Designing a minibinder against a DUF5678 domain

A phenylalanine sits on a helix of our target, with aliphatic side chains and a tyrosine on the neighbouring turns. The target is a DUF5678 domain-containing protein from Thermoplasmatales archaeon I-plasma, possibly just one domain of it, and the binder has 86 residues in three helices. Every structure and change in binding here comes from a computer's assessment of predicted interfaces, and none is measured.

Target: MTMQIPLEVLEDFTEYAKNAEYANSIYQELKGHVGYFVAIAEGRILGYSSDKEELTEKFGNIKGVYIDLITPENLIWIL

Starting binder: SFLGEYYRRLVELEFYRDVIEALKEAENEDELFEALEEIAERFERKFERILLEEFGFGEVEARYLARSIIEDLVEEVLDVFRKALN

A model of the two together, with the target as the first chain:
């Protein structure tokens, strides 16, 4: 039996995408931590670490949490 | 490369919006995964074109990098899906 997609999946992914968009919108604040991972949820920065697993252990249970590597924005012009 | 990762992040949000639309429209998991496959193929071509035209990559390199970027994005989507179900 194929089930309709649970609303929880839509809600969690929507929150994840919203947090990713927030991270992108605040890159000027994040760029001081290039090379670090950041965790973002609920419209705010939860923390930074050079170890992604540390952030996952601390914040991975938060639904929709966005955890990713901070990369150089300005290097786009070096091509 | 930093360029590839930066450009991936710039377009990443557009990809996620299409995935959200698919989540709203799909009636079951089979339809969702079919929609995800179609989204992935479309964005892979979009990224390949951007790498060729905007950043001067060779055709083979652009194709390989675009596929790698999209495969990572799809894996992230699937991880979020699995987490939400558990």
């Amino acid at each position: 039996m194929t089930m309709q997609i649970p609303l929880e999946v839509l809600e969690d992914f929507t929150e994840y995408a919203k947090n990713a968009e927030y991270a992108n919108s605040i890159y000027q604040e994040l760029k001081g931590h290039v090379g670090y991972f950041v965790a973002i949820a609920e419209g705010r920065i939860l923390g930074y670490s050079s170890d992604k697993e540390e952030l996952t252990e601390k914040f991975g249970n938060i639904k929709g949490v966005y955890i990713d590597l901070i990369t150089p924005e300005n290097l786009i012009w070096i091509l | 490369s930093f360029l590839g990762e930066y450009y991936r992040r710039l377009v990443e949000l557009e990809f996620y919006r299409d995935v959200i639309e698919a989540l709203k429209e799909a009636e079951n998991e089979d339809e969702l995964f079919e929609a995800l496959e179609e989204i992935a193929e479309r964005f892979e071509r979009k990224f390949e074109r951007i790498l060729l035209e905007e950043f001067g990559f060779g055709e083979v390199e652009a194709r390989y990098l675009a596929r790698s970027i999209i495969e990572d994005l799809v894996e992230e989507v699937l991880d979020v899906f699995r987490k939400a179900l558990n």

That phenylalanine is the target's F13, initially covered by the binder's first and third helices. Edits always name binder residues. Each candidate is built on and compared with the reference, the best design so far, and its edits are dropped unless it takes over.

1. Computed against the reference, L23K is negative for binding. The binder's L23, in the first helix, lies against the target's L10 and F13, and with lysine there the model finds no convincing placement. A charge probably sits badly on this greasy surface.

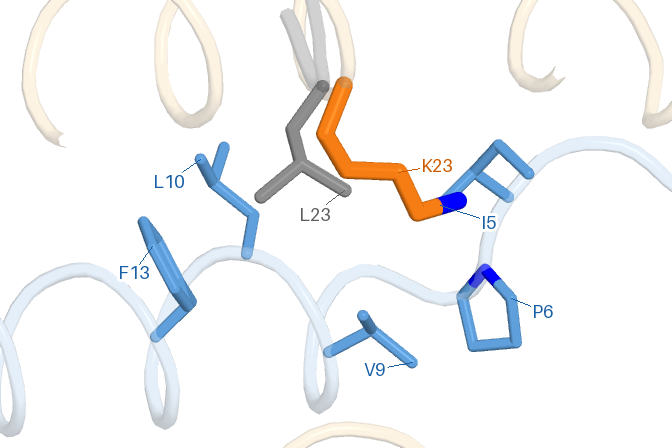
L23K overlaid on the earlier pose near target L10 and F13, with the old side chain gray, the new one orange and target residues blue. Throughout, dashed lines are the polar contacts of just the one model drawn; the text follows the consensus of the predictions, so the two can differ.

2. E12D/V80L, in the first and third helices, is predicted to disfavor binding. The binder's E12 has no lasting contact, whereas its V80 rests on target F13 and Y16. The variant cannot be docked reliably. Leucine may crowd those rings, though aspartate could also weaken the helix.

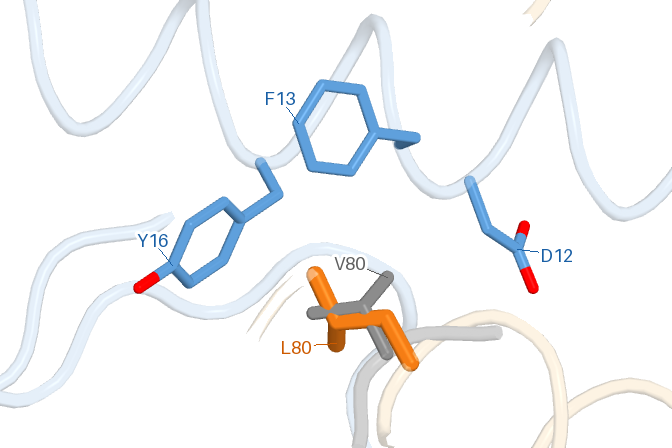
V80L overlaid on the earlier pose, beside target D12, F13 and Y16.

3. The binder is altered by L3T, and its predicted grip tightens greatly. In the N-terminal loop, leucine has no steady partner, and threonine only grazes target E73. The gains lie elsewhere: binder E5 forms a backbone hydrogen bond with target L75, and binder R8 and L51 meet target W77. Perhaps a small polar residue helps this end settle against the target's C-terminal loop. This becomes the reference.

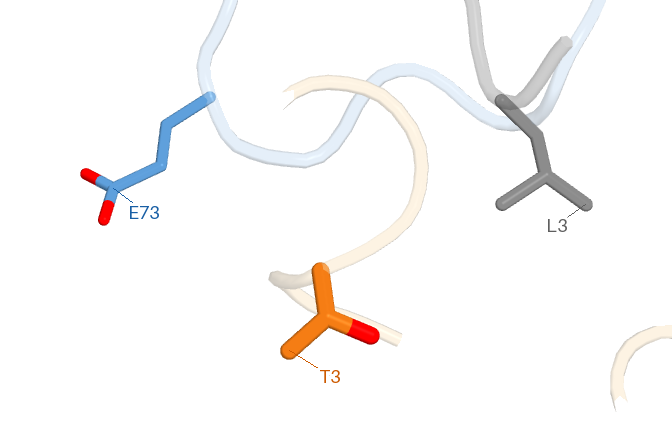
L3T near target E73, with the old binder overlaid on the new pose.

4. F43K: a worse binder, by prediction. Neither side chain at this second-helix position holds onto the target. Yet binder E5 loses hydrogen bonds to target T71 and L75, and binder R9 its salt bridge to target D68, while binder E12 gains a hydrogen bond to target Y66. Losing phenylalanine may disturb the binder's own packing.

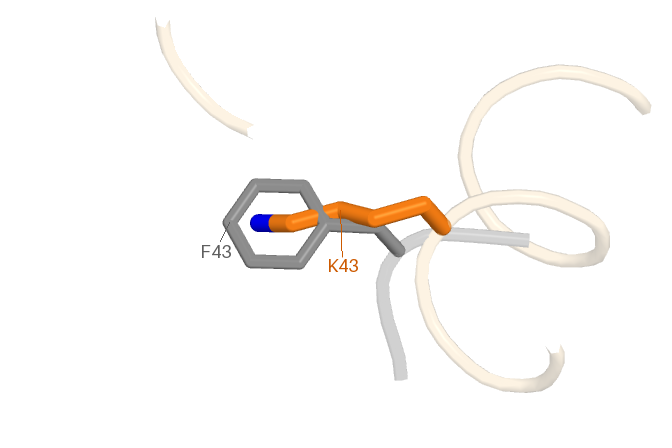
F43K, with no target residue close enough to draw.

5. For the binder carrying R8S, modelled association is strongly disfavored. The arginine, in the first helix, lies against target W77, whereas serine touches I76. Binder E5, L51 and L65 lose contacts with target L75, W77 and L79 respectively, although binder F55 picks up L75. The long arginine plausibly steadies this loop in a way serine cannot.

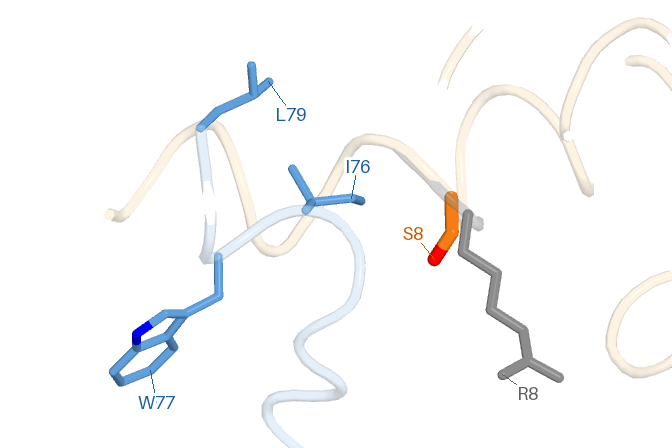
R8S with target I76, W77 and L79.

6. V19K/I20F computes as strongly negative for binding. Both original first-helix residues touch target F13, and the isoleucine also reaches T14. No trustworthy pose remains. Burying a charge or forcing in a bulky ring could each be responsible.

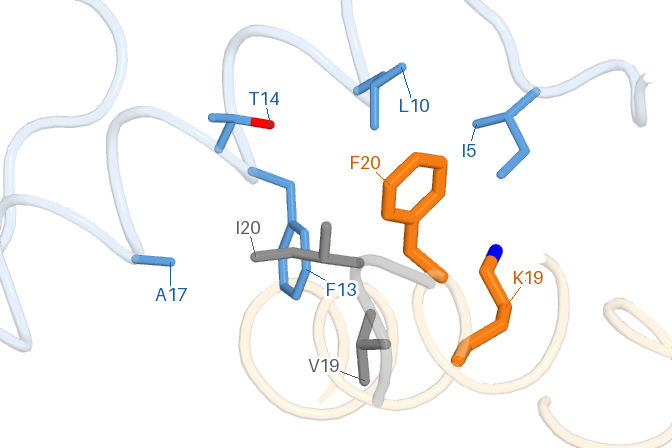
V19K and I20F near target L10, F13, T14 and A17.

7. F2L, in the N-terminal loop, has an essentially neutral influence on predicted binding. Neither residue keeps a contact with the target, so there seems little to gain or lose.

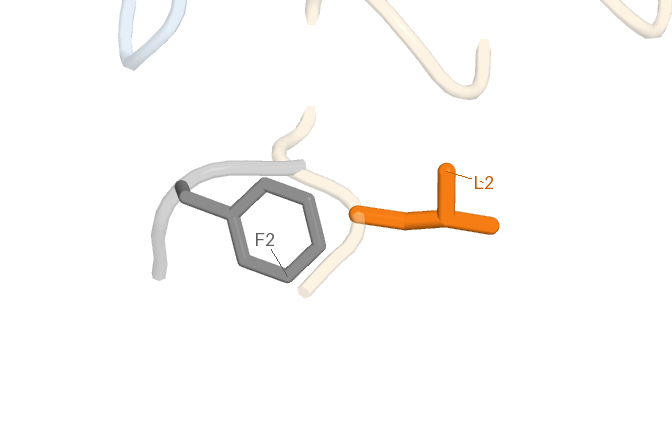
F2L, with the old binder overlaid on the new pose and no target residue close enough to draw.

8. The binder is altered by A84K, and its modelled grip loosens greatly. This third-helix alanine fits against target V9 and D12, and the lysine variant has no dependable pose. One might expect lysine to pair with the aspartate, but there is probably too little room.

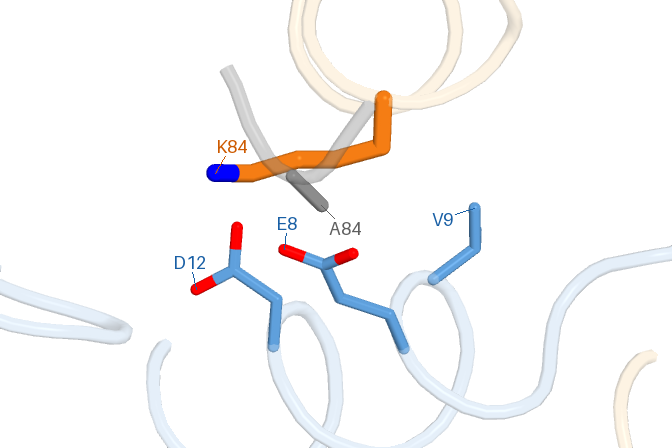
A84K beside target E8, V9 and D12.

9. G4F/E12Q: a better predicted binder. At the start of the first helix, glycine's backbone hydrogen bond to target W77 gives way to phenylalanine packing on I76, a natural hydrophobic pairing. The glutamine hydrogen-bonds to target Y66, where glutamate had no steady partner. Binder E5 gains target Y27 and E73 but loses L75, binder R9 trades target D68 for N24, and binder I20 leaves target T14. With so much shifting, neither edit can take sole credit. Both enter the reference.

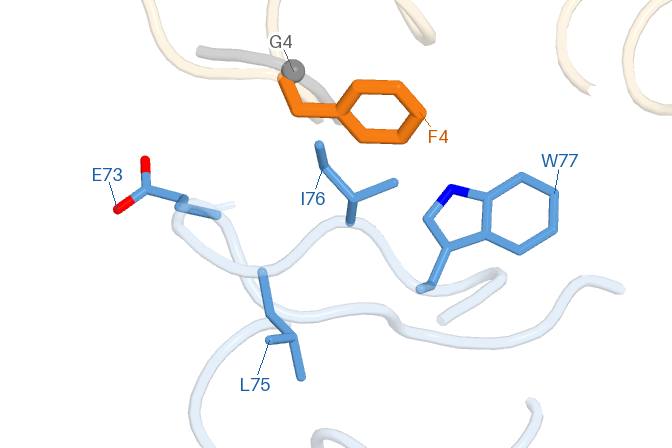
G4F with target E73, L75, I76 and W77.

10. With F4K/R8F, predicted association is disfavored relative to the reference. Lysine gives up the phenylalanine's contact with target I76. At position 8, arginine by now only brushes target T71, and its replacement only brushes W77. Binder T3 and Q12 also lose target E73 and Y66. The lost hydrophobic packing is a plausible cause, though the edits are not separated.

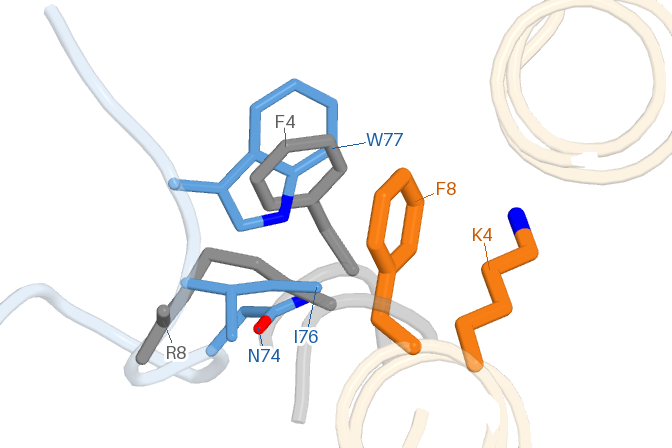
F4K and R8F near target N74, I76 and W77, with the old binder overlaid on the new pose.

11. V19N/F81I is strongly negative for computed binding. Binder V19 touches target F13, and binder F81, in the third helix, spans V9 and F13. The model cannot position the variant with any assurance. A polar amide and a smaller hydrophobe probably both cover this patch poorly.

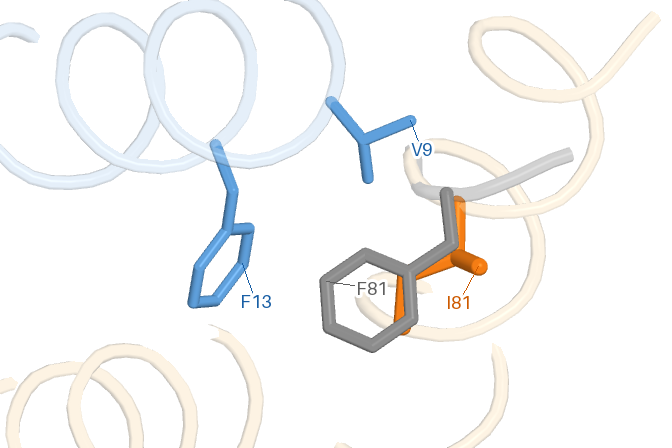
F81I beside target V9 and F13.

12. L23V, in the first helix, disfavors binding in the model. Valine still touches target L10 but falls short of F13. Binder F4 also loses target I76, and binder E29 its backbone hydrogen bond to target M3. Taken with L23K, this suggests the position needs both hydrophobicity and reach.

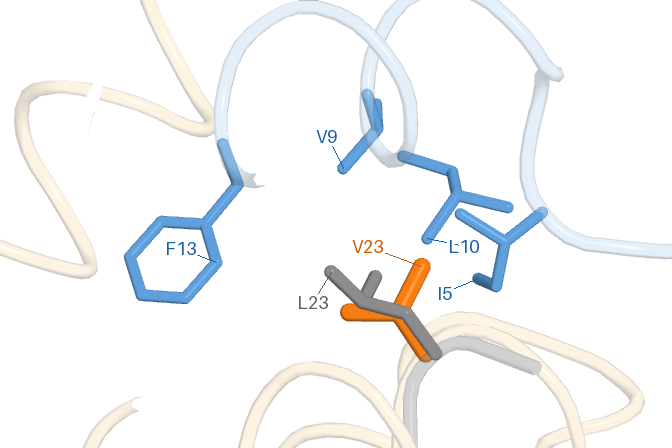
L23V with target I5, V9, L10 and F13.

13. The binder is altered by L13N/E76K, and its predicted grip tightens. In the first helix, leucine lies on target A20, E21 and N24, a largely polar spot; asparagine keeps E21 and hydrogen-bonds to N24. In the third helix, lysine turns a like-charge encounter with target D68 into a salt bridge. The binder's Y16 gains a hydrogen bond to the target's Y16, and binder I20 regains target T14, while binder R9 and Q12 lose hydrogen bonds to target N24 and Y66. Both edits make chemical sense, but their shares are unknown. This becomes the reference.

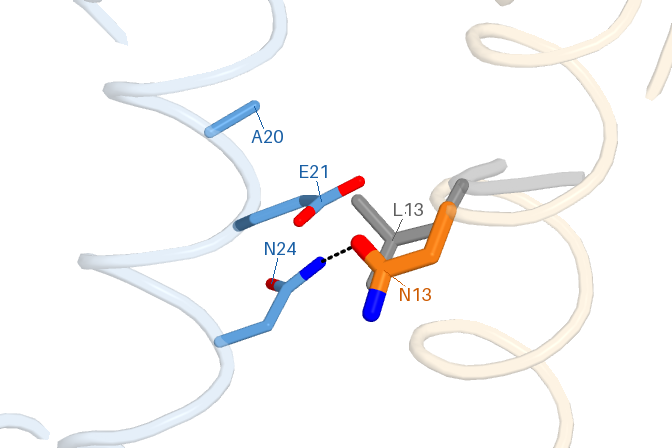
L13N with target A20, E21 and N24.

14. N28D/Y64R: no real change in predicted binding. The loop asparagine skims target T2 and I5, and aspartate settles on T2. Neither residue at position 64, in the third helix, engages the target. Both positions appear peripheral.

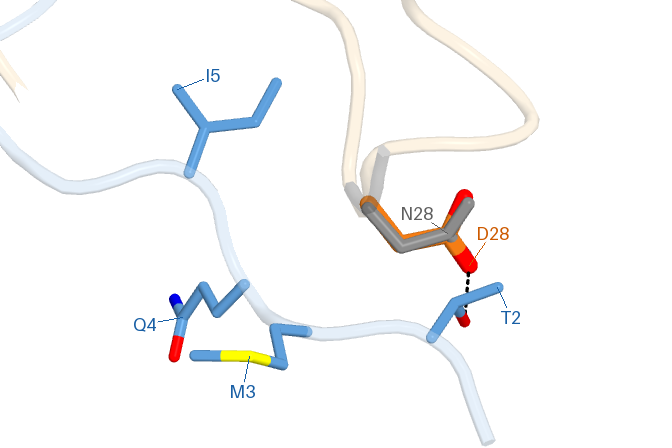
N28D near target T2, M3, Q4 and I5.

15. For the binder carrying E29L, modelled association is on par with the reference. Glutamate, in the second helix, hardly reaches target I5, while leucine packs against M3 and shares a backbone hydrogen bond with it. The target's N-terminus may be too mobile for these contacts to count.

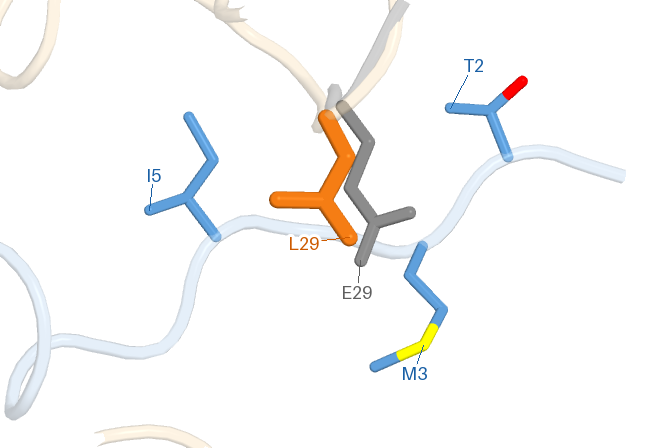
E29L near target T2, M3 and I5.

16. Computed against the reference, Y16N is about flat for binding. This first-helix tyrosine touches target F13, Y16, A17 and A20 and hydrogen-bonds to that Y16; asparagine keeps only F13 and A17. New contacts may compensate: binder Q12 hydrogen-bonds to target N24, and binder K76 and V80 reach target Y16 and D12 respectively.

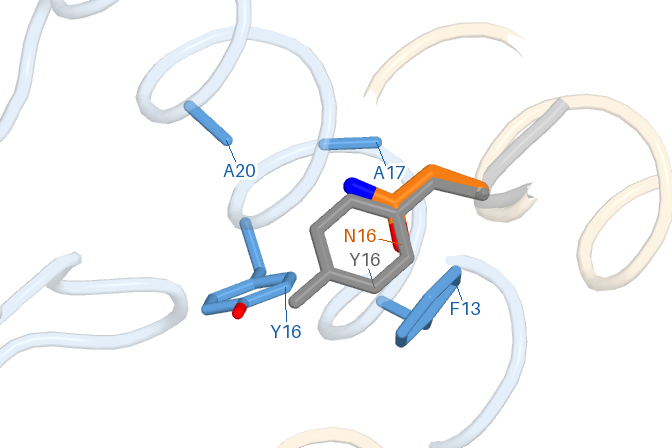
Y16N with target F13, Y16, A17 and A20.

17. L51F, in the second helix, is predicted to disfavor binding. Leucine no longer has a steady target contact, and phenylalanine makes none, yet binder F4 loses target I76 and binder I20 loses target T14. The local contacts do not explain why.

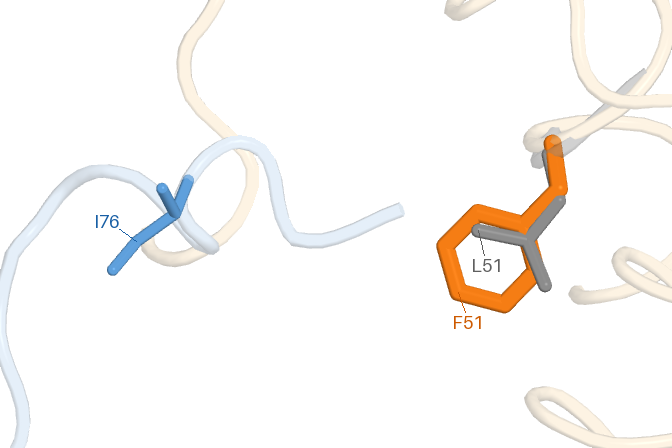
L51F near target I76.

18. The binder is altered by E5Y, and its predicted grip loosens. Tyrosine keeps this first-helix position's packing on target Y27 and E73 and its backbone bond to E73, but loses glutamate's hydrogen bond to T71. Binder R9 also slips off target Y27. A carboxylate seems to suit this spot better than a bulky ring.

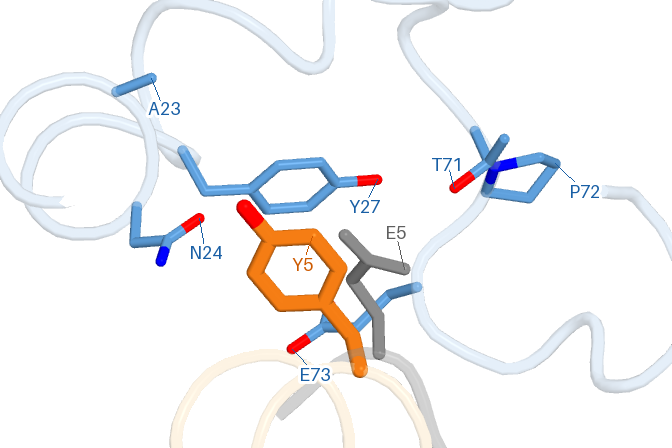
E5Y with target N24, Y27, T71, P72 and E73.

The best design overall is candidate 13, carrying L3T/G4F/E12Q/L13N/E76K. It is predicted to bind far better than the start, with a confidently modelled interface.

Final binder: SFTFEYYRRLVQNEFYRDVIEALKEAENEDELFEALEEIAERFERKFERILLEEFGFGEVEARYLARSIIEDLVEKVLDVFRKALN

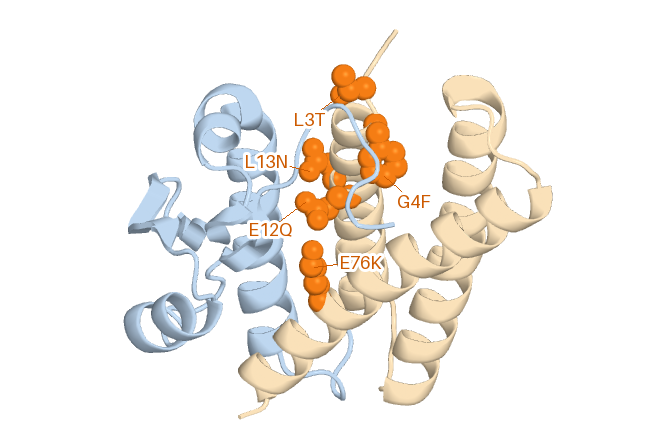
The final complex, with the target pale blue, the binder pale orange and side chains that differ from the start as orange spheres.

The predictions favor a close hydrophobic fit around the target's V9, L10 and F13, supplied by binder V19, I20, L23, V77, V80, F81 and A84. Position 23 does best with leucine's reach and position 84 with a small side chain; evidence for the others comes from paired edits or contacts alone. Binder Y16, despite its many contacts, tolerates asparagine.

Along the target's C-terminal loop, the favored binder has threonine at 3, phenylalanine at 4 against target I76, glutamate at 5 for target T71, and arginine rather than serine at 8. On the polar flank, it offers asparagine at 13 to target N24 and lysine at 76 to target D68, a pair tested only together. The predictions argue against adding charge or bulk to the hydrophobic patch, or trimming the side chains that cover it. They also favor keeping binder F43 and L51, since even positions without steady target contacts can matter.